This target is a putative transcriptional regulator of the XRE family from Streptococcus, a family best known for binding DNA; the chain shown may be only one domain of it.

Target sequence: MKQSLRKYVGKRIRLLRLKKGFTQEQIEERADLGTNYVYKLEHLETNITINTLEKVMNALECDISSFFDITKKMKILKLLN

The binding site joins three stretches of the target. The first is the start of the chain, M1 to Y8. The middle one runs from N47 to M57 and offers I50, L53 and M57 along with the charged E54. The last lies near the chain's end, from I64 to L80, where F68, I70, M74 and L77 form an oily surface beside the positive K73.

The binder is a minibinder of 71 residues. Its opening loop, residues 1 to 9, runs along the target's first and middle stretches. Its second helix, from about R43 to R68, crosses the middle and last stretches.

Starting binder sequence: DEIEAEFPEPDPKVSVKDYIKQLLDSLVESARKTLANPKLTPRNKRLLIAAQMGHVMDLIIEALEEARAAQ

Predicted structure:
Amino acid sequence: MKQSLRKYVGKRIRLLRLKKGFTQEQIEERADLGTNYVYKLEHLETNITINTLEKVMNALECDISSFFDITKKMKILKLLN
Amino acid sequence: DEIEAEFPEPDPKVSVKDYIKQLLDSLVESARKTLANPKLTPRNKRLLIAAQMGHVMDLIIEALEEARAAQ
């Protein structure tokens, strides 16, 4: 089985939501999403459109850099080399 | 306009160095397809490429940590 971008995105949503103290229902309301949709994204590898991901990121108050944590990952890679 | 990309799984018969190369080759191909897609706005392309990069960086970090733990 190949490594899925959908699964990765779901993990990022859960991590940042918990870090910022939001419930799944709060994000669903802020992003104008249906009931249980955030649960499905976080746990069920549900397909997500680009526009829907942007709505979730806005609801989480994240920009692209903070959502994917690129800078921190670059620092980790430097330490492992 | 769904977020889709798949990257290779680790294979015990493939060295960590070669696996990382496979991941980077897949990232370049995925980014090239994203950049060439006429249905995507520049903002969509930045978001998708950032997602692909973040994912591959996590996979590389995991592979390096697993290789170290096996020593």

Every structure and every outcome here is computed, by modelling the complex and judging its interface; nothing has been measured in a laboratory. Each step tests one or more swaps on the best design so far, and swaps are carried forward only when the prediction improves.

## Step 1: I3E + L48F

Does I3E + L48F bring about stronger binding than that of the best design so far?

Prediction: No, binding weakens, so the starting design stands. In the binder's loop, I3 nestles among the target's L5, I48, I50 and L53, and its backbone hydrogen-bonds with that of I48. E3 loses all of this and keeps only a slight touch on R6. On the second helix, F48 still meets I50 and adds L5. A likely reason is that a charged side chain suits this oily patch poorly, though the two swaps are not separated.

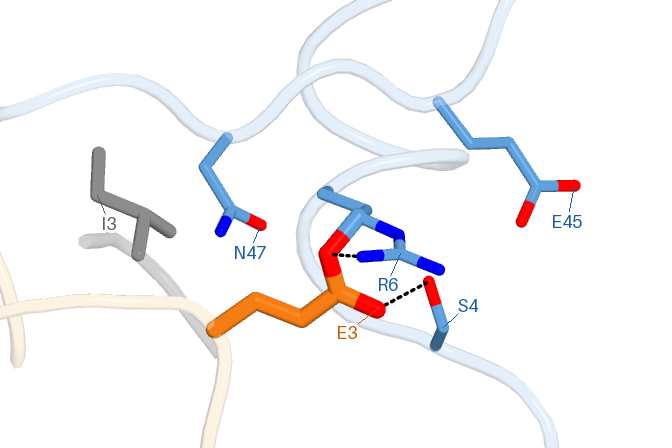
The binder's I3E, with the old side chain in gray, the new one in orange and the target's S4, R6, E45 and N47 in blue; the old binder is laid onto the new pose. Only one of the repeated predictions is pictured each time, with dashes for its possible hydrogen bonds; the text goes by what most predictions agree on, which may be fewer bonds.

## Step 2: E6K + R46I

Please excuse the basic question, but what does E6K + R46I do to affinity for the target?

Prediction: It leaves affinity about the same, and neither swap is kept. E6, in the binder's loop, lies against the target's K2, and K6 stays there despite its reversed charge. R46, on the second helix, has no steady partner; I46 gains a light touch on I64. The contacts don't show why putting a lysine near K2 costs nothing.

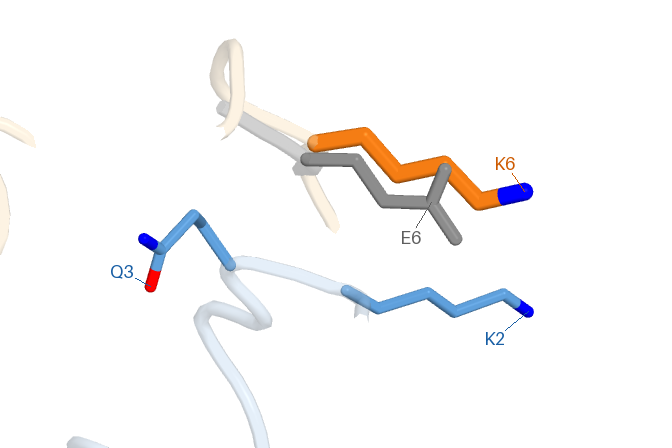
The binder's E6K beside the target's K2 and Q3.

## Step 3: D58P + L59V

Would D58P + L59V likely compromise the hold of the binder on the target?

Prediction: Yes, severely; the pair is dropped. Both residues sit midway along the second helix. D58 forms a salt bridge with the target's K73, while L59 rests on Q3. After the swaps, neither residue can be placed with confidence against the target. Proline fits badly inside a helix, so P58 may disrupt this one, but V59 arrives with it and the blame can't be assigned.

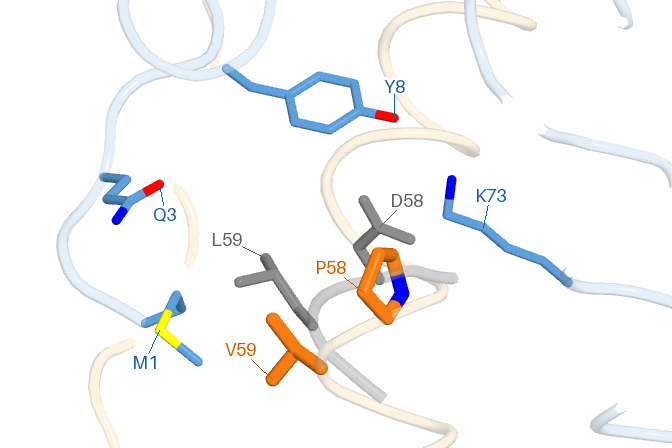
The binder's D58P and L59V beside the target's M1, Q3, Y8 and K73.

## Step 4: D58W

Does D58W, tried alone, bring about stronger binding than that of the best design so far?

Prediction: No; binding roughly matches it, and D58 stays. The swap gives up the salt bridge with the target's K73, yet W58 still lies against K73 and also reaches Y8 and K11. Nearby, the binder's L47 loses L53, M57 and F68. Perhaps the broad aromatic side chain makes up in contact area for what is lost in charge pairing.

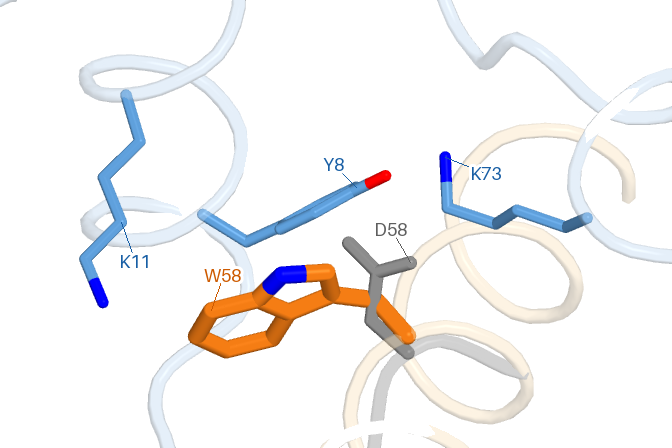
The binder's D58W beside the target's Y8, K11 and K73.

## Step 5: E4T + N44Q

What does E4T + N44Q do to affinity for the target?

Prediction: It raises it, and both swaps are carried forward. E4, in the loop, holds the target's R6 through a salt bridge; T4 only grazes R6. N44, on the second helix, sits on I50. Q44 keeps that contact and adds hydrogen bonds to N51 and E54. The longer amide side chain plausibly helps by reaching these polar neighbors, but the two swaps are never tested apart, so neither gets the credit.

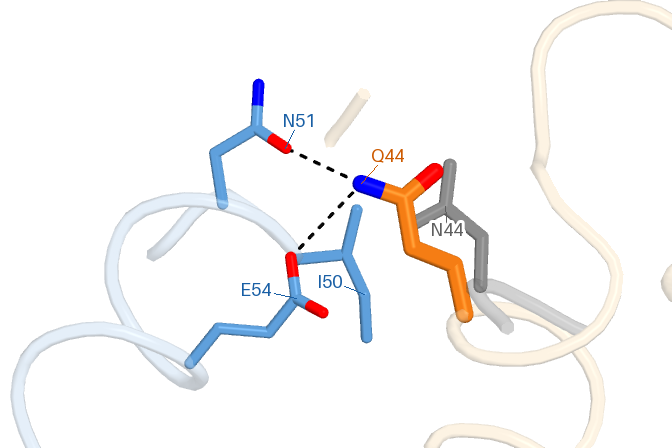
The binder's N44Q beside the target's I50, N51 and E54.

## Step 6: G54A

Would G54A likely compromise the hold of the binder on the target?

Prediction: Unlikely; the hold probably tightens by a large margin, and G54A joins E4T and N44Q in the best design so far. G54, on the second helix, has no side chain and meets the target through a backbone hydrogen bond to K73. That bond goes, and A54 instead rests on Y8 and F68. Nearby, D58 gains a hydrogen bond to Y8. The likely benefit is a small nonpolar group placed against two aromatic residues, and here the swap stands alone.

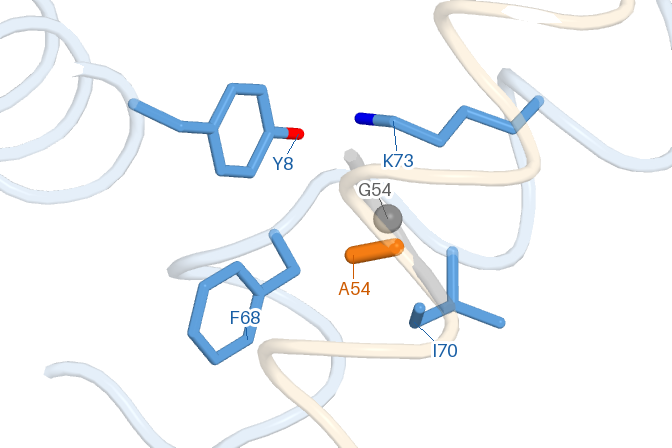
The binder's G54A beside the target's Y8, F68, I70 and K73.

## Step 7: A54F

Does a larger side chain at the same position, A54F, bring about stronger binding than that of the best design so far?

Prediction: No, binding weakens, and A54 remains. F54 keeps the target's F68 and adds I70 and K73, but loses Y8. Elsewhere, P8 and Y19 of the binder lose their hydrogen bonds to Q3, and M57 loses M74. The phenyl ring is probably too big for the space that alanine fills.

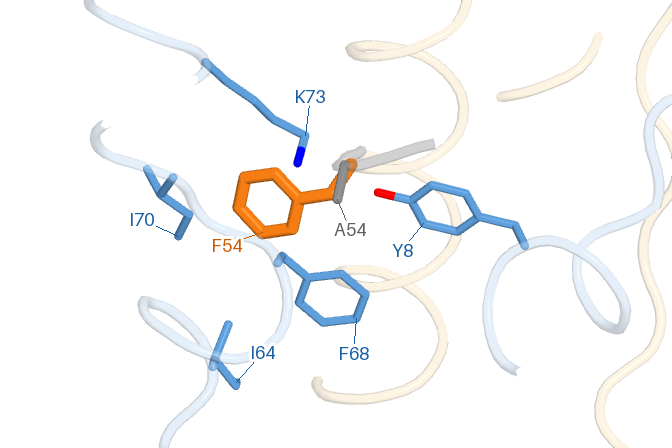
The binder's A54F beside the target's Y8, I64, F68, I70 and K73.

## Step 8: H55Y

What does H55Y do to affinity for the target?

Prediction: It reduces it, so H55 is retained. This second-helix residue faces the start of the target chain, touching Q3, S4, L5 and Y8. Y55 touches the same four. Around it, A51 gains L5 and I61 gains L80, while E6 lets go of S4. These contacts don't explain the loss; they show only that meeting the same neighbors is no guarantee of an equal result.

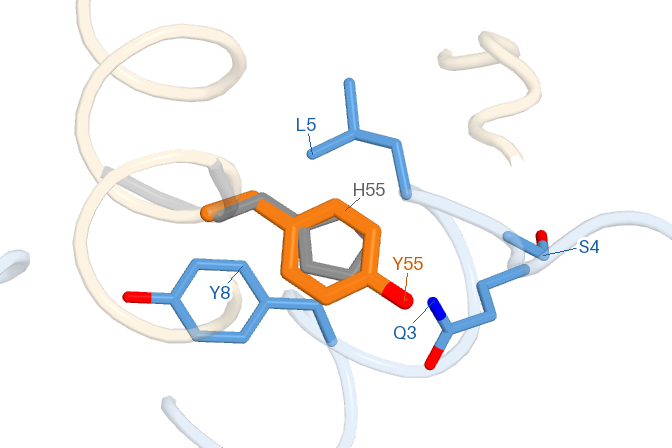
The binder's H55Y beside the target's Q3, S4, L5 and Y8.

## Step 9: M57Y

Would M57Y likely compromise the hold of the binder on the target?

Prediction: Yes, likely compromising it; M57 stays. This residue, on the second helix, lies against the target's K73, M74 and L77. Y57 keeps K73 and L77 but trades M74 for I76. The neighborhood shifts too: H55 loses Q3 and S4, and D58 no longer rests on K73. One plausible reason is that a bulky aromatic ring suits this spot less well than methionine's slim chain.

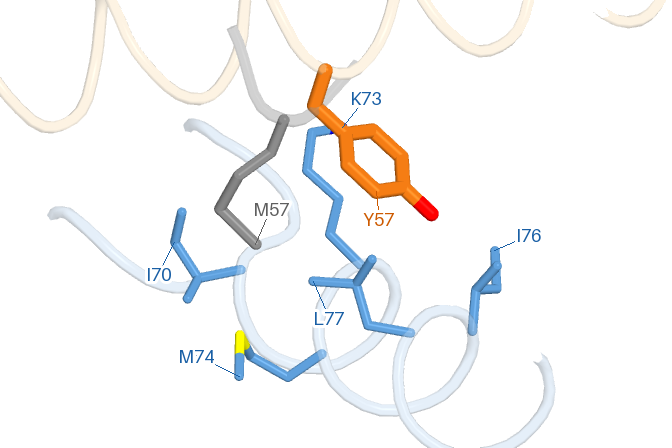
The binder's M57Y beside the target's I70, K73, M74, I76 and L77.

## Step 10: L48T + Q52F

Does L48T + Q52F bring about stronger binding than that of the best design so far?

Prediction: No, binding weakens greatly, and both swaps are discarded. Both positions lie on the second helix at the margin of the interface. L48 lightly touches the target's L5 and I50, and T48 keeps only the I50 touch. Q52 grazes L5; F52 has no steady partner. The larger change is in the binder's loop, where I3 loses L5 and I48, and A5 loses its backbone pairing with L5. Why the loop shifts, and which swap is responsible, stays open.

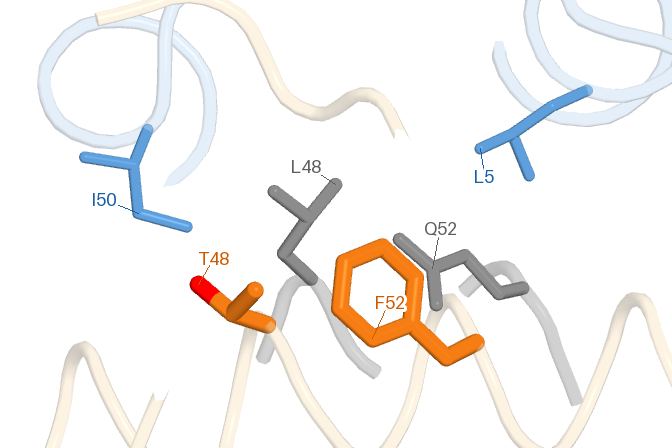
The binder's L48T and Q52F beside the target's L5 and I50.

## Step 11: E2D + R68K

What does E2D + R68K do to affinity for the target?

Prediction: It leaves it about the same, and the best design so far is unchanged. In the loop, D2 keeps both the contact and the hydrogen bond that E2 makes with the target's N47. Near the end of the second helix, R68 rests on L80, while K68 has no steady contact. Each swap preserves its residue's charge, which may be why little changes.

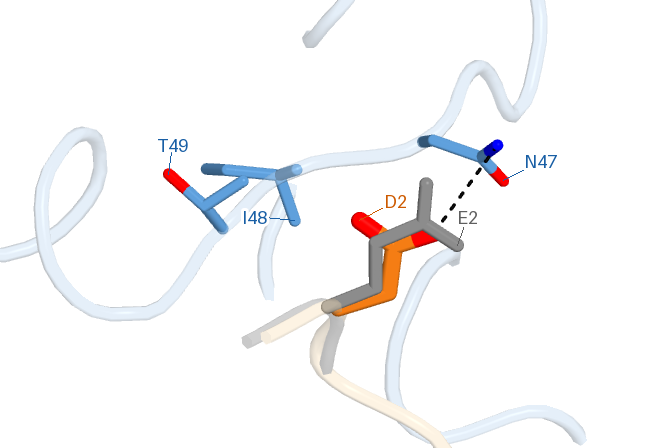
The binder's E2D beside the target's N47, I48 and T49.

## Step 12: E65P

Would E65P likely compromise the hold of the binder on the target?

Prediction: Unlikely; the hold probably stays about the same, and E65 is kept. E65 sits late in the second helix, against the target's L80. P65 loses that contact, as does R68, while A67 picks it up. With a neighbor taking over at L80, this end of the helix seems to bear little of the load.

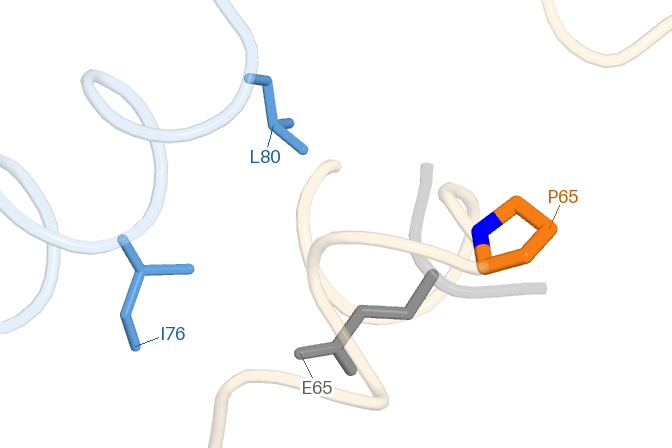
The binder's E65P beside the target's I76 and L80.

## Step 13: F7S + R46V

Does F7S + R46V bring about stronger binding than that of the best design so far?

Prediction: No, binding weakens, and neither swap is adopted. F7, in the loop, pairs backbone to backbone with the target's Q3, and S7 does the same. On the second helix, both R46 and V46 only skim I64. L47 even gains a contact with E54. Nothing in these contacts accounts for the loss, and the swaps aren't separated.

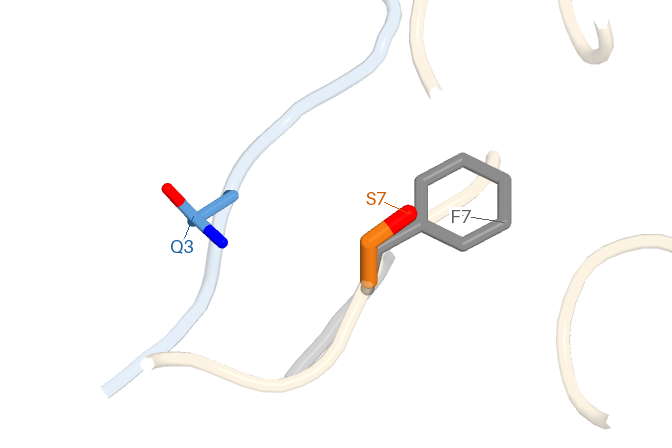
The binder's F7S beside the target's Q3.

## Step 14: D1W + R68W

What does D1W + R68W do to affinity for the target?

Prediction: It reduces it, and the design stays as it was. W1, at the very start of the binder, keeps D1's backbone pairing with the target's I50. At the other end, W68 loses R68's contact with L80, and E65 loses L80 as well. Losing the R68 contact is a doubtful explanation, since K68 lost it too in step 11 without a predicted penalty. The cause stays unresolved.

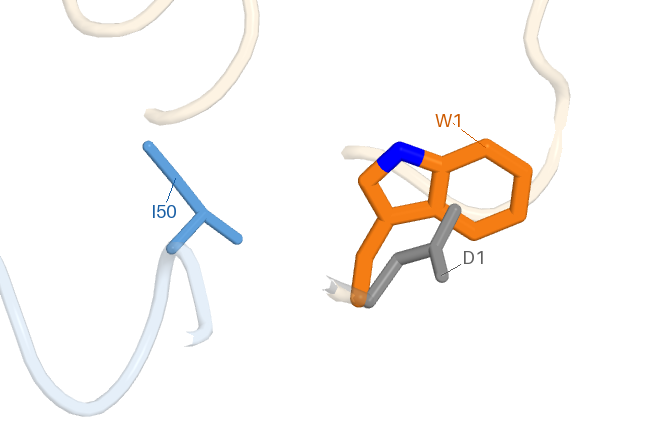
The binder's D1W beside the target's I50.

## Step 15: D1M + L47Y

Would D1M + L47Y likely compromise the hold of the binder on the target?

Prediction: Yes, and badly; both swaps are rejected. M1 of the binder keeps the backbone pairing with the target's I50. L47, at the center of the second helix's contact, sits among I50, L53, M57 and I64. Y47 loses L53 and gains E54, including a hydrogen bond. A bulkier, more polar side chain may fit this oily pocket poorly, though D1M came along and the effect isn't isolated.

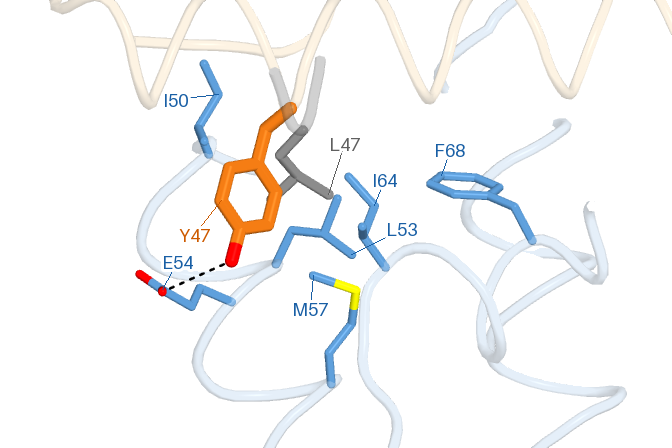
The binder's L47Y beside the target's I50, L53, E54, M57, I64 and F68.

## Step 16: E65R

Does E65R bring about stronger binding than that of the best design so far?

Prediction: No; binding is about equal, and E65 stays. R65 still lies against the target's L80, as E65 does, and I60 of the binder gains L77. The charge is reversed without a clear effect, perhaps because the partner here, a leucine, is uncharged.

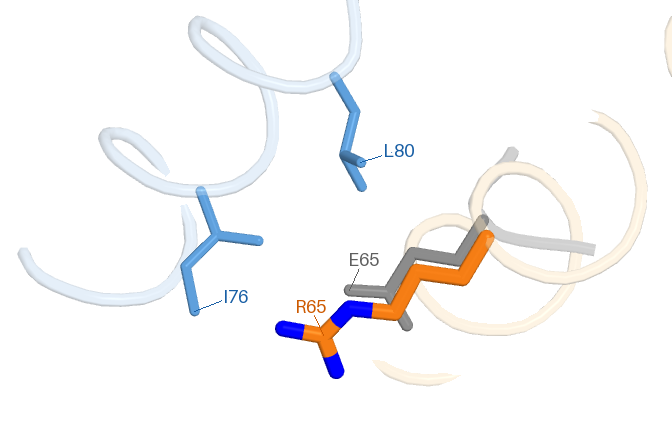
The binder's E65R beside the target's I76 and L80.

## Step 17: P8N

What does P8N do to affinity for the target?

Prediction: It reduces it sharply, so P8 remains. P8, in the loop, makes a backbone hydrogen bond to the target's Q3; N8 has no steady contact at all. The damage spreads along the loop: A5 loses both its backbone pairing and its contact with L5, and I3 loses T49. Gains on the second helix, such as R43's hydrogen bond to N58, don't make up for it. The contacts show the loop losing its grip, but not why asparagine causes it.

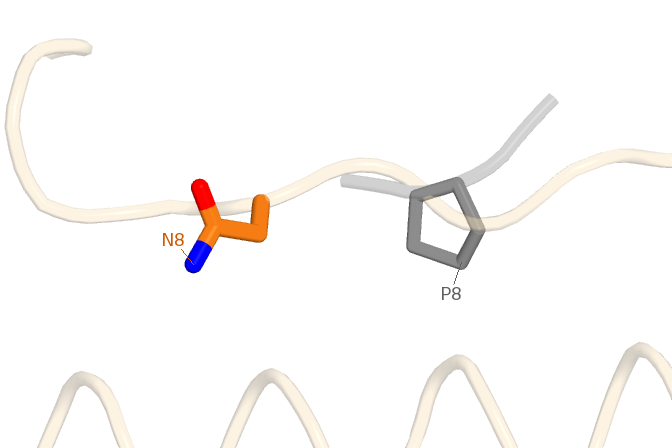
The binder's P8N, with the old binder laid onto the new pose; no target residue is close enough to be drawn.

## Step 18: P8V + A54E

Would P8V + A54E likely compromise the hold of the binder on the target?

Prediction: Yes, by a wide margin, and both are refused. V8 loses the backbone hydrogen bond to the target's Q3 and just brushes that residue. E54 looks busy: it touches Y8, F67 and F68, forms a salt bridge with K72 and hydrogen-bonds to the backbone of D69. Meanwhile A51 loses F68, and M57 loses K73 and M74. A charged side chain among aromatic residues may cost more than its new bonds return, but the swaps came together.

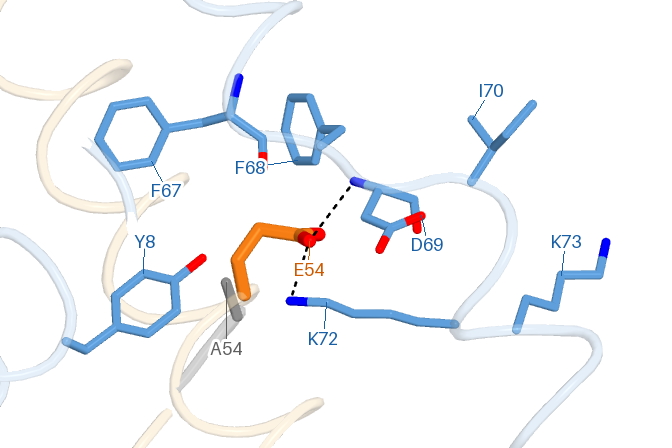
The binder's A54E beside the target's Y8, F67, F68, D69, I70, K72 and K73.

## Step 19: Q52E

Does Q52E bring about stronger binding than that of the best design so far?

Prediction: No; binding stays about level, and Q52 is kept. On the second helix, E52 grazes the target's L5 just as Q52 does. Elsewhere the changes run both ways: E9 gains a hydrogen bond to the backbone of K2, while P8 and Y19 lose theirs to Q3. With so little contact at position 52, the added charge probably matters little.

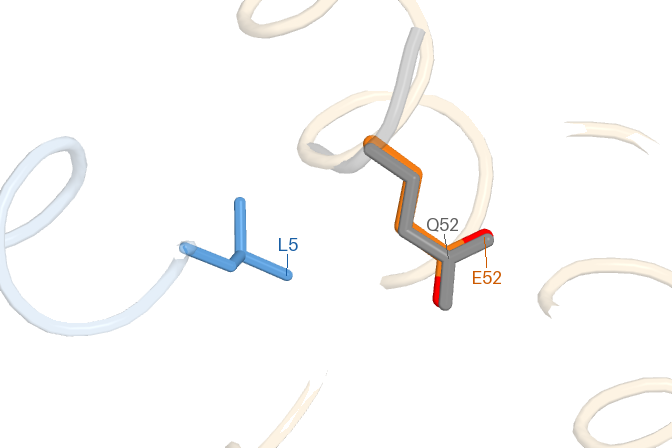
The binder's Q52E beside the target's L5.

## The overall best

The best design overall is the starting binder with E4T, N44Q and G54A. It is predicted to bind far better than the start, and its interface is modelled with confidence. Whether it truly binds is unknown.

Final binder sequence: DEITAEFPEPDPKVSVKDYIKQLLDSLVESARKTLANPKLTPRQKRLLIAAQMAHVMDLIIEALEEARAAQ

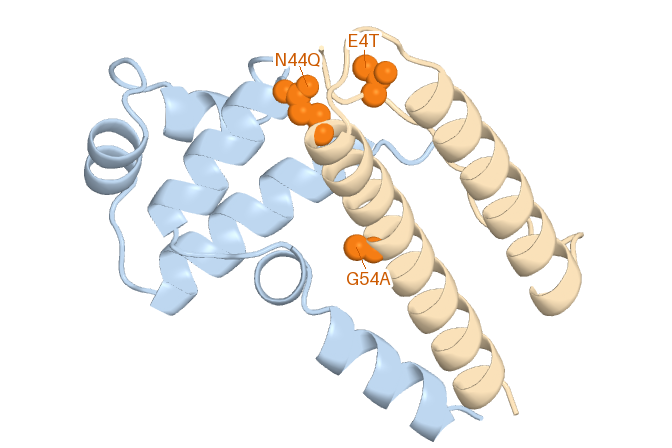
The whole final complex, with the target in pale blue, the binder in pale orange and the side chains that differ from the start as orange spheres.

## What does this target want from a binder?

Position 54, facing the target's Y8 and F68, gives the clearest lesson. The predictions favor a small nonpolar side chain: alanine far outdoes glycine, and phenylalanine alone does worse. Glutamate also fares badly, though only alongside P8V.

For the oily surface formed by I50, L53, M57, I64, K73, M74 and L77, the predictions favor leucine at 47 and methionine at 57. Tyrosine at 57 is worse by itself; at 47 it was tested only with D1M. Histidine at 55 is preferred to tyrosine, for reasons the contacts don't reveal.

In the loop, proline at 8 looks important, since asparagine alone is strongly disfavored. Isoleucine at 3 suits the pocket around L5 and I48, while glutamate there looks unwise, with the caution that L48F came with it. Glutamine at 44 offers hydrogen bonds beside I50, but its benefit can't be separated from that of E4T.

Other places are forgiving. Position 65 accepts proline or arginine, and 52 accepts glutamate. Position 58 takes tryptophan in place of aspartate, but proline there, tested with L59V, goes with a collapse of the predicted binding.

In short, the predictions favor fitted nonpolar side chains at the center of the helix and an undisturbed loop along the start of the target. They advise against bulk or charge at 54, and against counting new contacts as proof of a better fit.